# Fitting a two-helix minibinder to a BlaI/MecI/CopY family regulator

A tryptophan sits in the C-terminal loop of the target, a BlaI/MecI/CopY family transcriptional regulator from an unclassified Nonomuraea. Its broad ring flanks a helical surface of leucines bordered by charged side chains. The starting binder lays two helices across this site.

Target sequence: MGEFGPLEQAVMECLWAASRPLLIRDVLEQVNHARERPLAYTTLQTVADRLARKALVTRSRVGTAIAYAPTRSREEHVLAVMLDALSDLPDRGPVLARFAESVDSEDAQRLLDALADRGASGPTRSEGPWQETSRD

Starting binder: SNSSLPASILDGIADRMIKVTEEAYDEAFAEAKAAGASDETAERRGMRSGQSTYREFRSIIRRKVNGSDDDDQ

Predicted starting complex, target first:
């Protein structure tokens, strides 16, 4: 969006598409493949290091070089952004309810199953932390 | 078929819903204790609040599961 510059987005897309951590030269090759004016190595390294300071990528040593990988999968990143937006609200319950109303029926069933698993505090057949079975 | 939400997103949302139910428990418990209730009464009020919150989430989700594209009913 407006908070991500085009270069930051391009780097993240490269890293999310990769099956392994990438060196800057690997990212440079991918990004420059589609560009009329190639970017400098140091420009991409500066962008990647900024993403690392934002905790969007991790850095690791491969020999004498630094490799970069995304901190989260693309899906986990989207979730983190959504949950950060929810944290701006003093009462997250209604917003979570509206999210549930927005999903299609197939995803709703999957969400229902996930919620039920968490509501049952273990392998008990008749109790979970939130069930209402007590008549005793 | 359209892209379905990844399991990790649905799991994260479910985790947050449970967190909201736990907060509802804690708030009702604390409120009862501040009003002088016994631990047993406070626990009962906390459980009632958490269960109510959990049931509300479940109800909303179940309405979507039961499919109703049909606002007429």

Every structure and binding effect described here is computed, with nothing measured. Each mutant is made from, and compared with, the working design, meaning the best one so far. Below, residues numbered up to 73 are the binder's, and higher numbers are the target's.

## The rim of the site and the W130 loop

Mutant 1 is S8→E + E22→R + R58→K + R63→Q. R58 rests on target L112, while S8, E22 and R63 only graze the target, near E75, W130 and E101 respectively. The result is an equally good predicted binder, so the starting design stays. R22 reaches W130, but K58 loosens from L112 and E8 sits by the like-charged E75. Gains and losses may cancel.

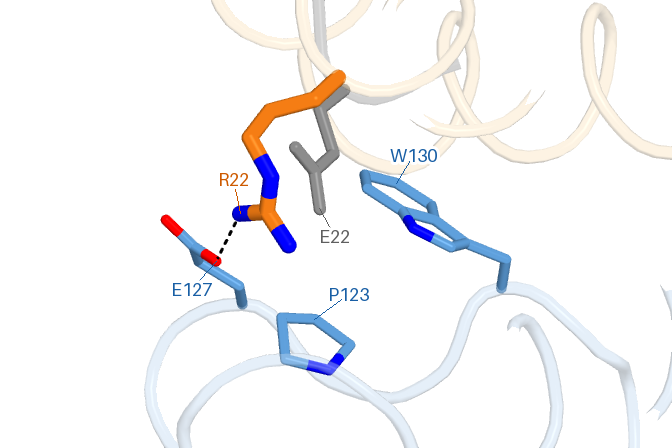
E22→R, with the old side chain gray, the new one orange, and target P123, E127 and W130 blue. The close-ups each come from a single predicted structure, whose polar contacts are dashed; the description keeps to bonds found in a majority of the models.

Mutant 2 combines L5→K + D11→S + F57→D + V65→N. L5 lies against D107, D11 forms a salt bridge with R118, F57 covers L96, and V65 meets A108 and Q109. This is a far poorer predicted binder. It has no reliable pose to inspect, but making hydrophobic contact residues polar while removing a salt bridge plausibly undermines the interface.

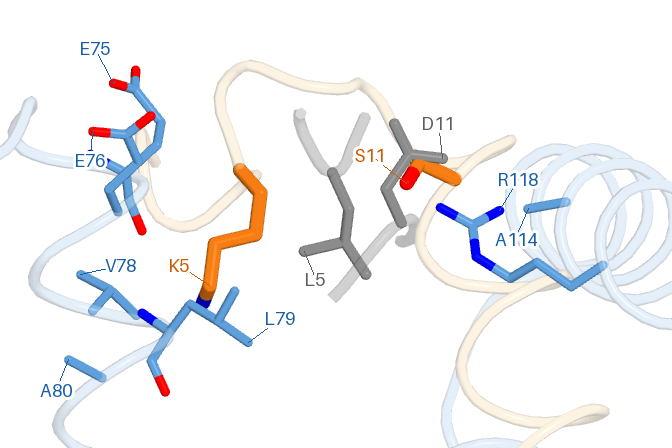
D11→S and L5→K laid onto the earlier design's pose, with target E75, L79, A114 and R118.

Mutant 3 carries E22→W + Q51→N + R55→Y. Q51 leans on W130, which E22 skims, and R55 brushes E132. Predicted binding is essentially unchanged. W22 spreads along the loop and hydrogen-bonds to the backbone of R125 and E127, N51 bonds to that of Q131, and Y55 meets E132 and T133. These added contacts may be worth little if the loop is mobile.

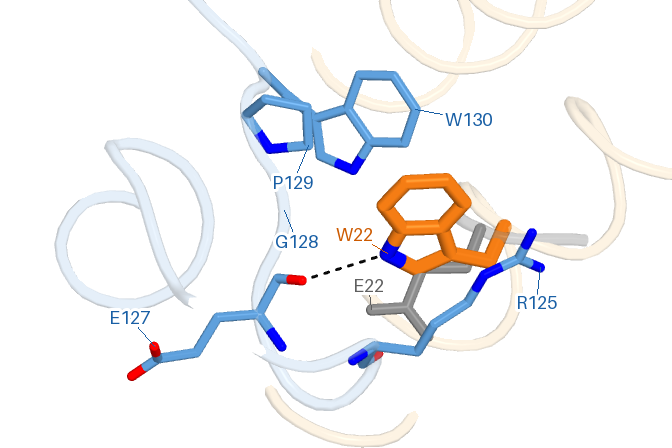
E22→W beside target R125, E127, G128, P129 and W130.

## R92 and the end of the second helix

Mutant 4 is R16→Q + E43→R + Q51→R. R16 lies on L83 and L96, close to the positive R92; E43 has no steady partner, and Q51 touches W130. It is a better predicted binder and becomes the working design. Q16 keeps the leucine contacts and hydrogen-bonds to R92, R43 reaches E127, and R51 adds E132 and a bond to the P129 backbone. Relieving repulsion at R92 and complementing the acidic loop could both help.

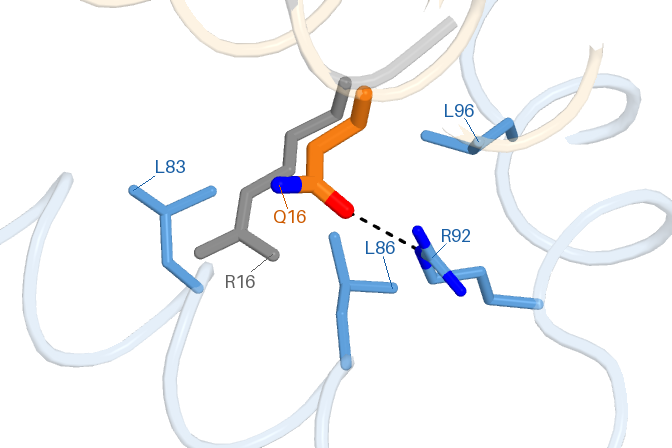
R16→Q among target L83, L86, R92 and L96.

Mutant 5 brings A7→V + R43→L + K64→L + V65→I. A7 grazes R110, R43 touches E127, K64 hydrogen-bonds to the backbone of E101 and V103, and V65 meets A108 and Q109. A poorer predicted binder results. I65 gains L112 and L43 gains R125, but L64 has no side-chain donor for backbone carbonyls, a loss that may outweigh the added packing.

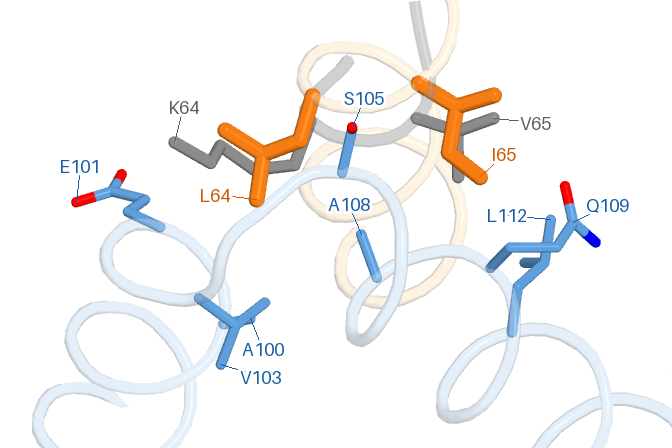
K64→L and V65→I near target E101, V103, A108, Q109 and L112.

Mutant 6 is S3→G + S8→I + K64→R + V65→A. S3 has no lasting contact, S8 skims E75 and L79, K64 holds the E101 and V103 backbone, and V65 sits on A108 and Q109. This better predicted binder takes over as the working design. I8 settles against E75, E76 and L79, R64 keeps the backbone bonds and adds D104, and A65 retains valine's partners with less bulk. A closer fit at either helix could explain the gain.

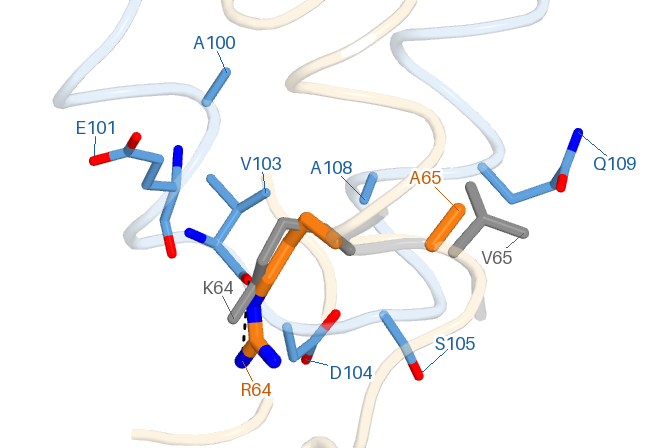
K64→R and V65→A with target E101, V103, D104, A108 and Q109.

## The leucine surface and its borders

Mutant 7 joins N2→G + A7→D + M47→I + F57→Y. N2 and A7 brush D104 and R110 respectively, M47 lies on P123, E127 and W130, and F57 on G93 and L96. It is a comparable predicted binder and is not kept. D7 pairs with R110, while I47 loosens from the loop. Y57 still covers L96 and bonds to the G93 backbone, suggesting that either aromatic ring serves.

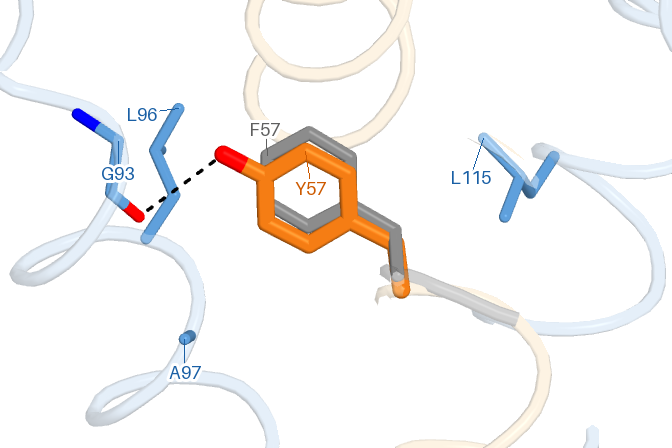
F57→Y beside target G93, L96, A97 and L115.

Mutant 8 has S4→P + A7→G + R55→F. S4 and A7 lie at the fringe near R110, and R55 forms a salt bridge with E132. The predicted binder is neither better nor poorer. F55 rests along Q131, E132 and T133, so packing may replace the salt bridge, or that bridge may contribute little.

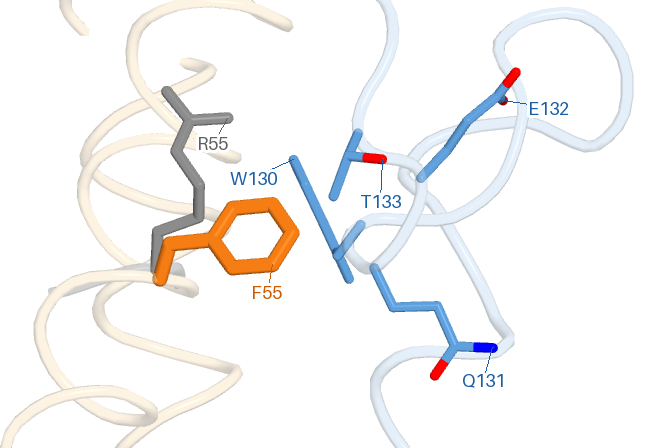
R55→F next to target W130, Q131, E132 and T133.

Mutant 9 is I13→W + M17→N + Y54→I + G67→N. I13 nestles among L96, F99 and L111, M17 spans L96 and L115, and Y54 contacts L115, G119, W130 and Q131; G67 is free. These mutations give a far poorer predicted binder. W13 reaches M82, L86 and V95 but leaves L111, N17 loses L96, and I54 only skims L115 and W130. The central hydrophobic packing is probably disrupted, though no single mutation can be blamed.

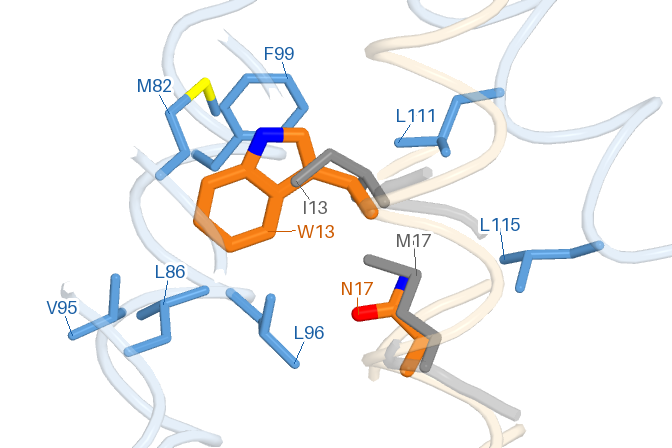
I13→W and M17→N among target M82, L96, F99, L111 and L115.

Mutant 10 carries S4→N + I18→M + K33→R. S4 grazes D107 and R110, I18 rests on L115 and R118, and K33 has no target partner. As a predicted binder it roughly matches the working design, which stays. M18 keeps isoleucine's contacts and adds W130, and the N4 backbone bonds to D107. Methionine apparently does the same hydrophobic job.

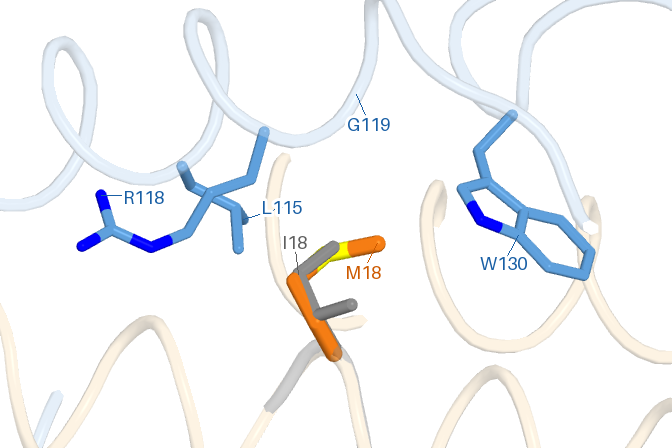
I18→M with target L115, R118, G119 and W130.

Mutant 11 combines L10→M + A14→F + G50→S + Y54→N. L10 touches R110, A14 fits against A114 and R118, G50 skims W130, and Y54 bridges L115 and W130. It is a much poorer predicted binder. M10 now reaches W130 and F14 reaches P129, while N54 loses W130 and D11 loses its salt bridge to R118. Added bulk at 14 and the missing ring at 54 may rearrange the interface.

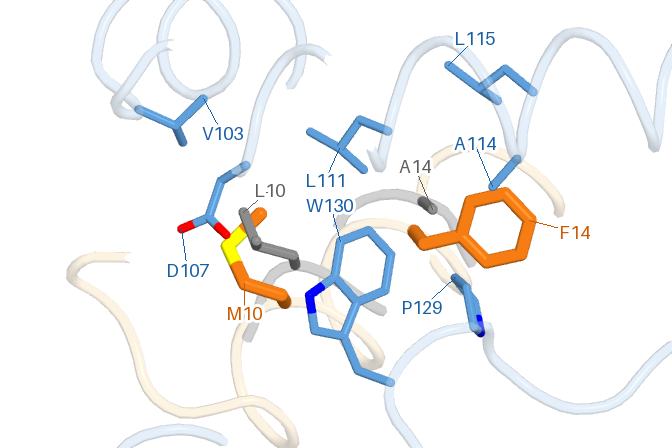
A14→F and L10→M near target V103, L111, A114, L115, P129 and W130.

## Polar partners around the leucines

Mutant 12 is I8→Q + D15→N + Q16→E + V20→A. I8 contacts E75, E76 and L79, D15 pairs with R118, and Q16 and V20 both meet R92. The outcome is a poorer predicted binder. E16 gains a salt bridge with R92, but N15 makes just a hydrogen bond to R118 and Q8 retains only E76. Those losses, or the cost of placing a charge among leucines, may outweigh the new bridge.

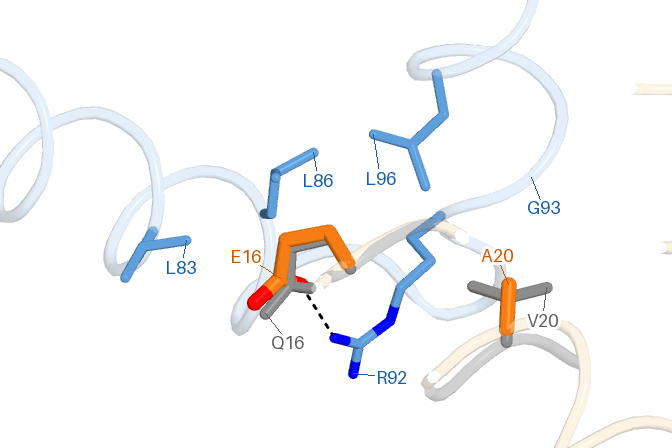
Q16→E and V20→A beside target L83, L86, R92 and L96.

Mutant 13 brings R43→Q + R51→K + F57→L + R64→L. R43 touches E127, R51 engages P129, W130 and E132, F57 covers G93 and L96, and R64 bonds to the E101 and V103 backbone. Predicted binding is poorer. K51 keeps only W130, L57 has no steady contact, and L64 loses the backbone bonds. That last loss echoes mutant 5, supporting a role for a hydrogen-bond donor at 64.

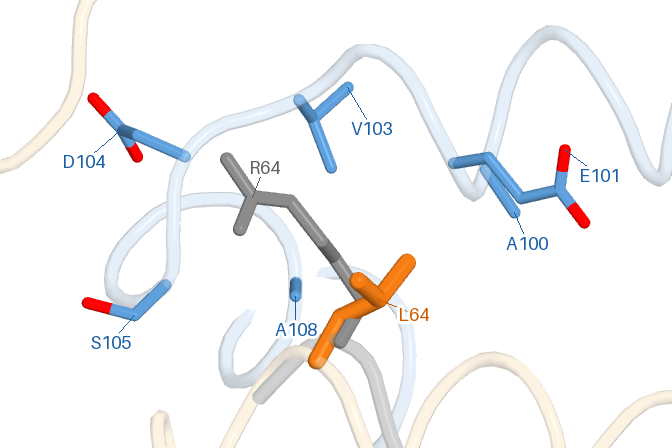
R64→L with target E101, V103, D104 and A108.

Mutant 14 has G3→S + T21→V + R43→E + G67→A. T21 lies on W130 and R43 on E127, while the glycines make little or no contact. It proves a similar predicted binder and is set aside. V21 keeps W130, and E43 lets go of the target. Tolerance of this reversion suggests that mutant 4 owes more to Q16 or R51 than to R43.

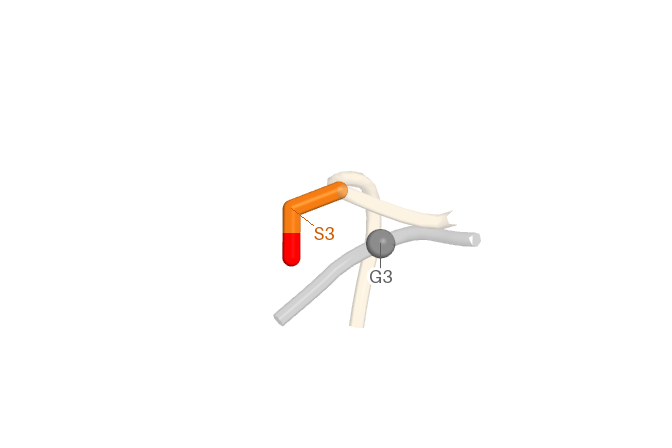
G3→S, with no target residue near enough to draw.

Mutant 15 is P6→N + Q16→L + E23→Y + M47→E. P6 touches E75, Q16 and E23 hold R92 by a hydrogen bond and a salt bridge, and M47 lies on P123, E127 and W130. A far poorer predicted binder emerges. L16 keeps L83 and L96, but neither it nor Y23 engages R92, and E47 merely brushes W130. Losing R92's polar partners and placing an acid near E127 are both plausible costs.

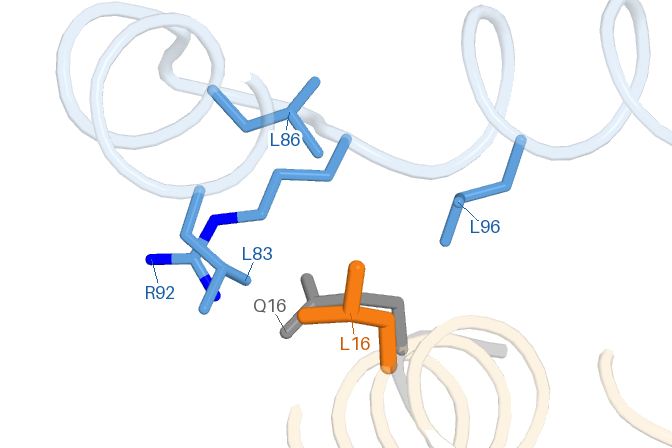
Q16→L among target L83, L86, R92 and L96.

## The binder's N-terminal edge and second helix

Mutant 16 carries I8→S + I9→P + R64→K + A65→L. Both isoleucines lie on L79, R64 bonds to E101 and V103, and A65 meets A108 and Q109. This is a poorer predicted binder. S8 hardly reaches L79, P9 loses M82, K64 drops the V103 bond, and L65 gains no partner. Proline may distort the start of the first helix, consistent with L5 losing its backbone bonds to D107 and R110.

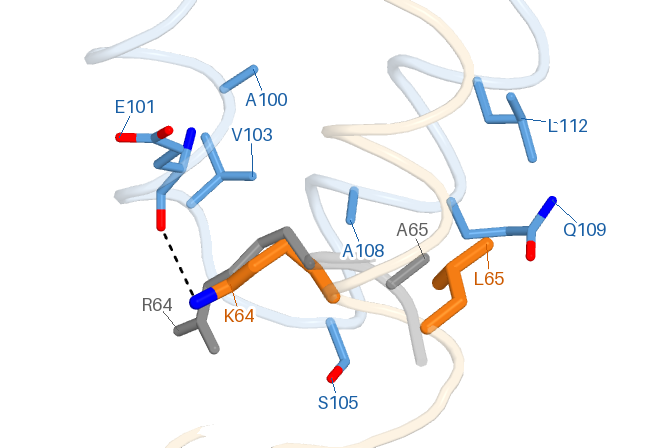
R64→K and A65→L near target E101, V103, S105, A108 and Q109.

Mutant 17 is L5→E + G50→A + A65→L. L5 rests on V103 and D107, with backbone bonds to D107 and R110; G50 skims W130, and A65 touches A108 and Q109. Together they make a poorer predicted binder. A50 settles on W130 and L65 adds S105, but E5 comes away from the target, possibly repelled by D107.

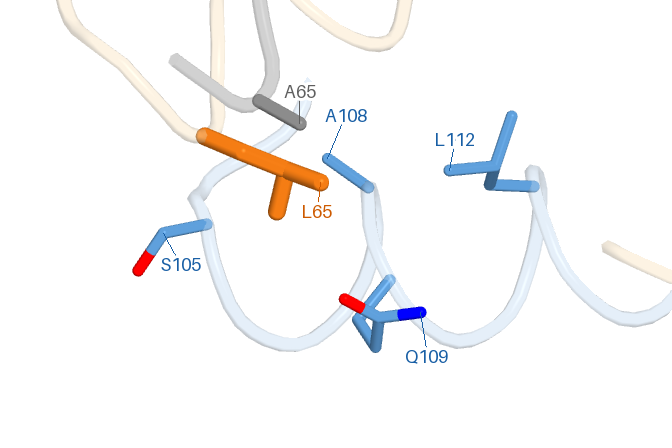
A65→L beside target S105, A108, Q109 and L112.

Mutant 18 joins G12→L + M47→L + F57→R. G12 grazes L79, M47 contacts P123, E127 and W130, and F57 covers G93 and L96. The predicted binder is far poorer. L47 keeps methionine's partners, but R57 finds none, and L12 reaches L96 as P6 and I8 leave E75. A charge probably suits the L96 surface badly, and bulk at 12 may shift the first helix.

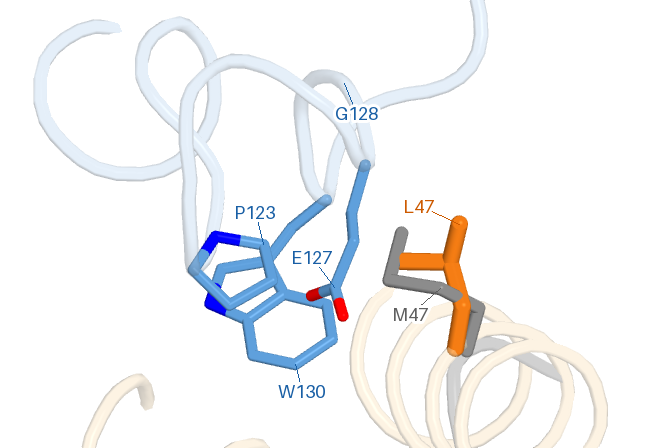
M47→L, with the old binder laid onto the new pose, near target P123, E127, G128 and W130.

Mutant 19 is S4→N + I8→S + T21→V + R51→Q. S4 brushes D107, I8 lies on E75, E76 and L79, T21 touches W130, and R51 forms a salt bridge with E132. It is a poorer predicted binder. S8 gives up most of its packing, and Q51 keeps its loop contacts without the salt bridge. Since mutants 10 and 14 tolerate N4 and V21 respectively, positions 8 and 51 are the likelier causes.

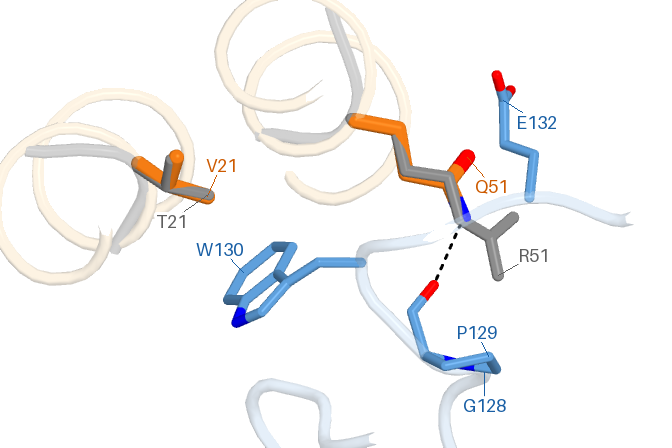
R51→Q and T21→V with target G128, P129, W130 and E132.

## The whole interface

The best design overall is mutant 6, a far better predicted binder than the start, with a confidently modelled interface. It accumulates S3→G + S8→I + R16→Q + E43→R + Q51→R + K64→R + V65→A.

Final binder: SNGSLPAIILDGIADQMIKVTEEAYDEAFAEAKAAGASDETARRRGMRSGRSTYREFRSIIRRRANGSDDDDQ

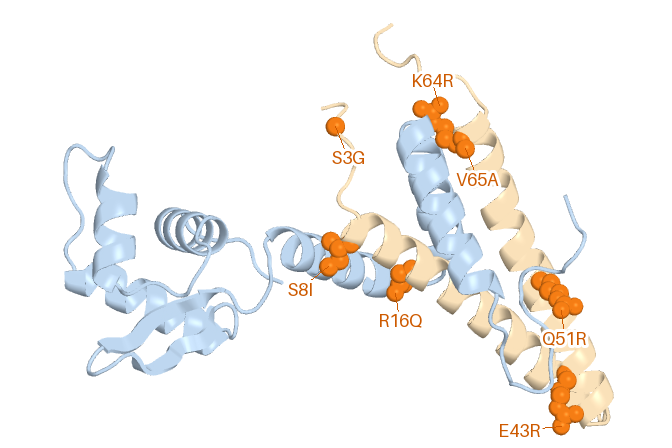
The final complex, with the target pale blue, the binder pale orange, and side chains that differ from the start as orange spheres.

Because the mutations come in groups, each position's preference is an inference. The predictions favor a hydrophobic center, with binder I13, M17, I18 and I61 against target L96, F99, L111, L112 and L115. They favor aromatic rings alongside it, tyrosine at 54 between L115 and W130 and phenylalanine or tyrosine at 57 over L96. At the edge, hydrophobic L5 covers V103, and I8 and I9 cover L79.

Around that center, the predictions favor matched polar groups: Q16 and E23 for target R92, D11 and D15 for R118, R51 for E132, and R64 for the backbone of E101 and V103, with a small alanine beside it at 65. They disfavor charge at 5 or 57, leucine at 64, proline at 9, bulk at 12 to 14, and loss of either aromatic ring. Extra loop contacts from positions 22 and 55 bring no clear predicted gain.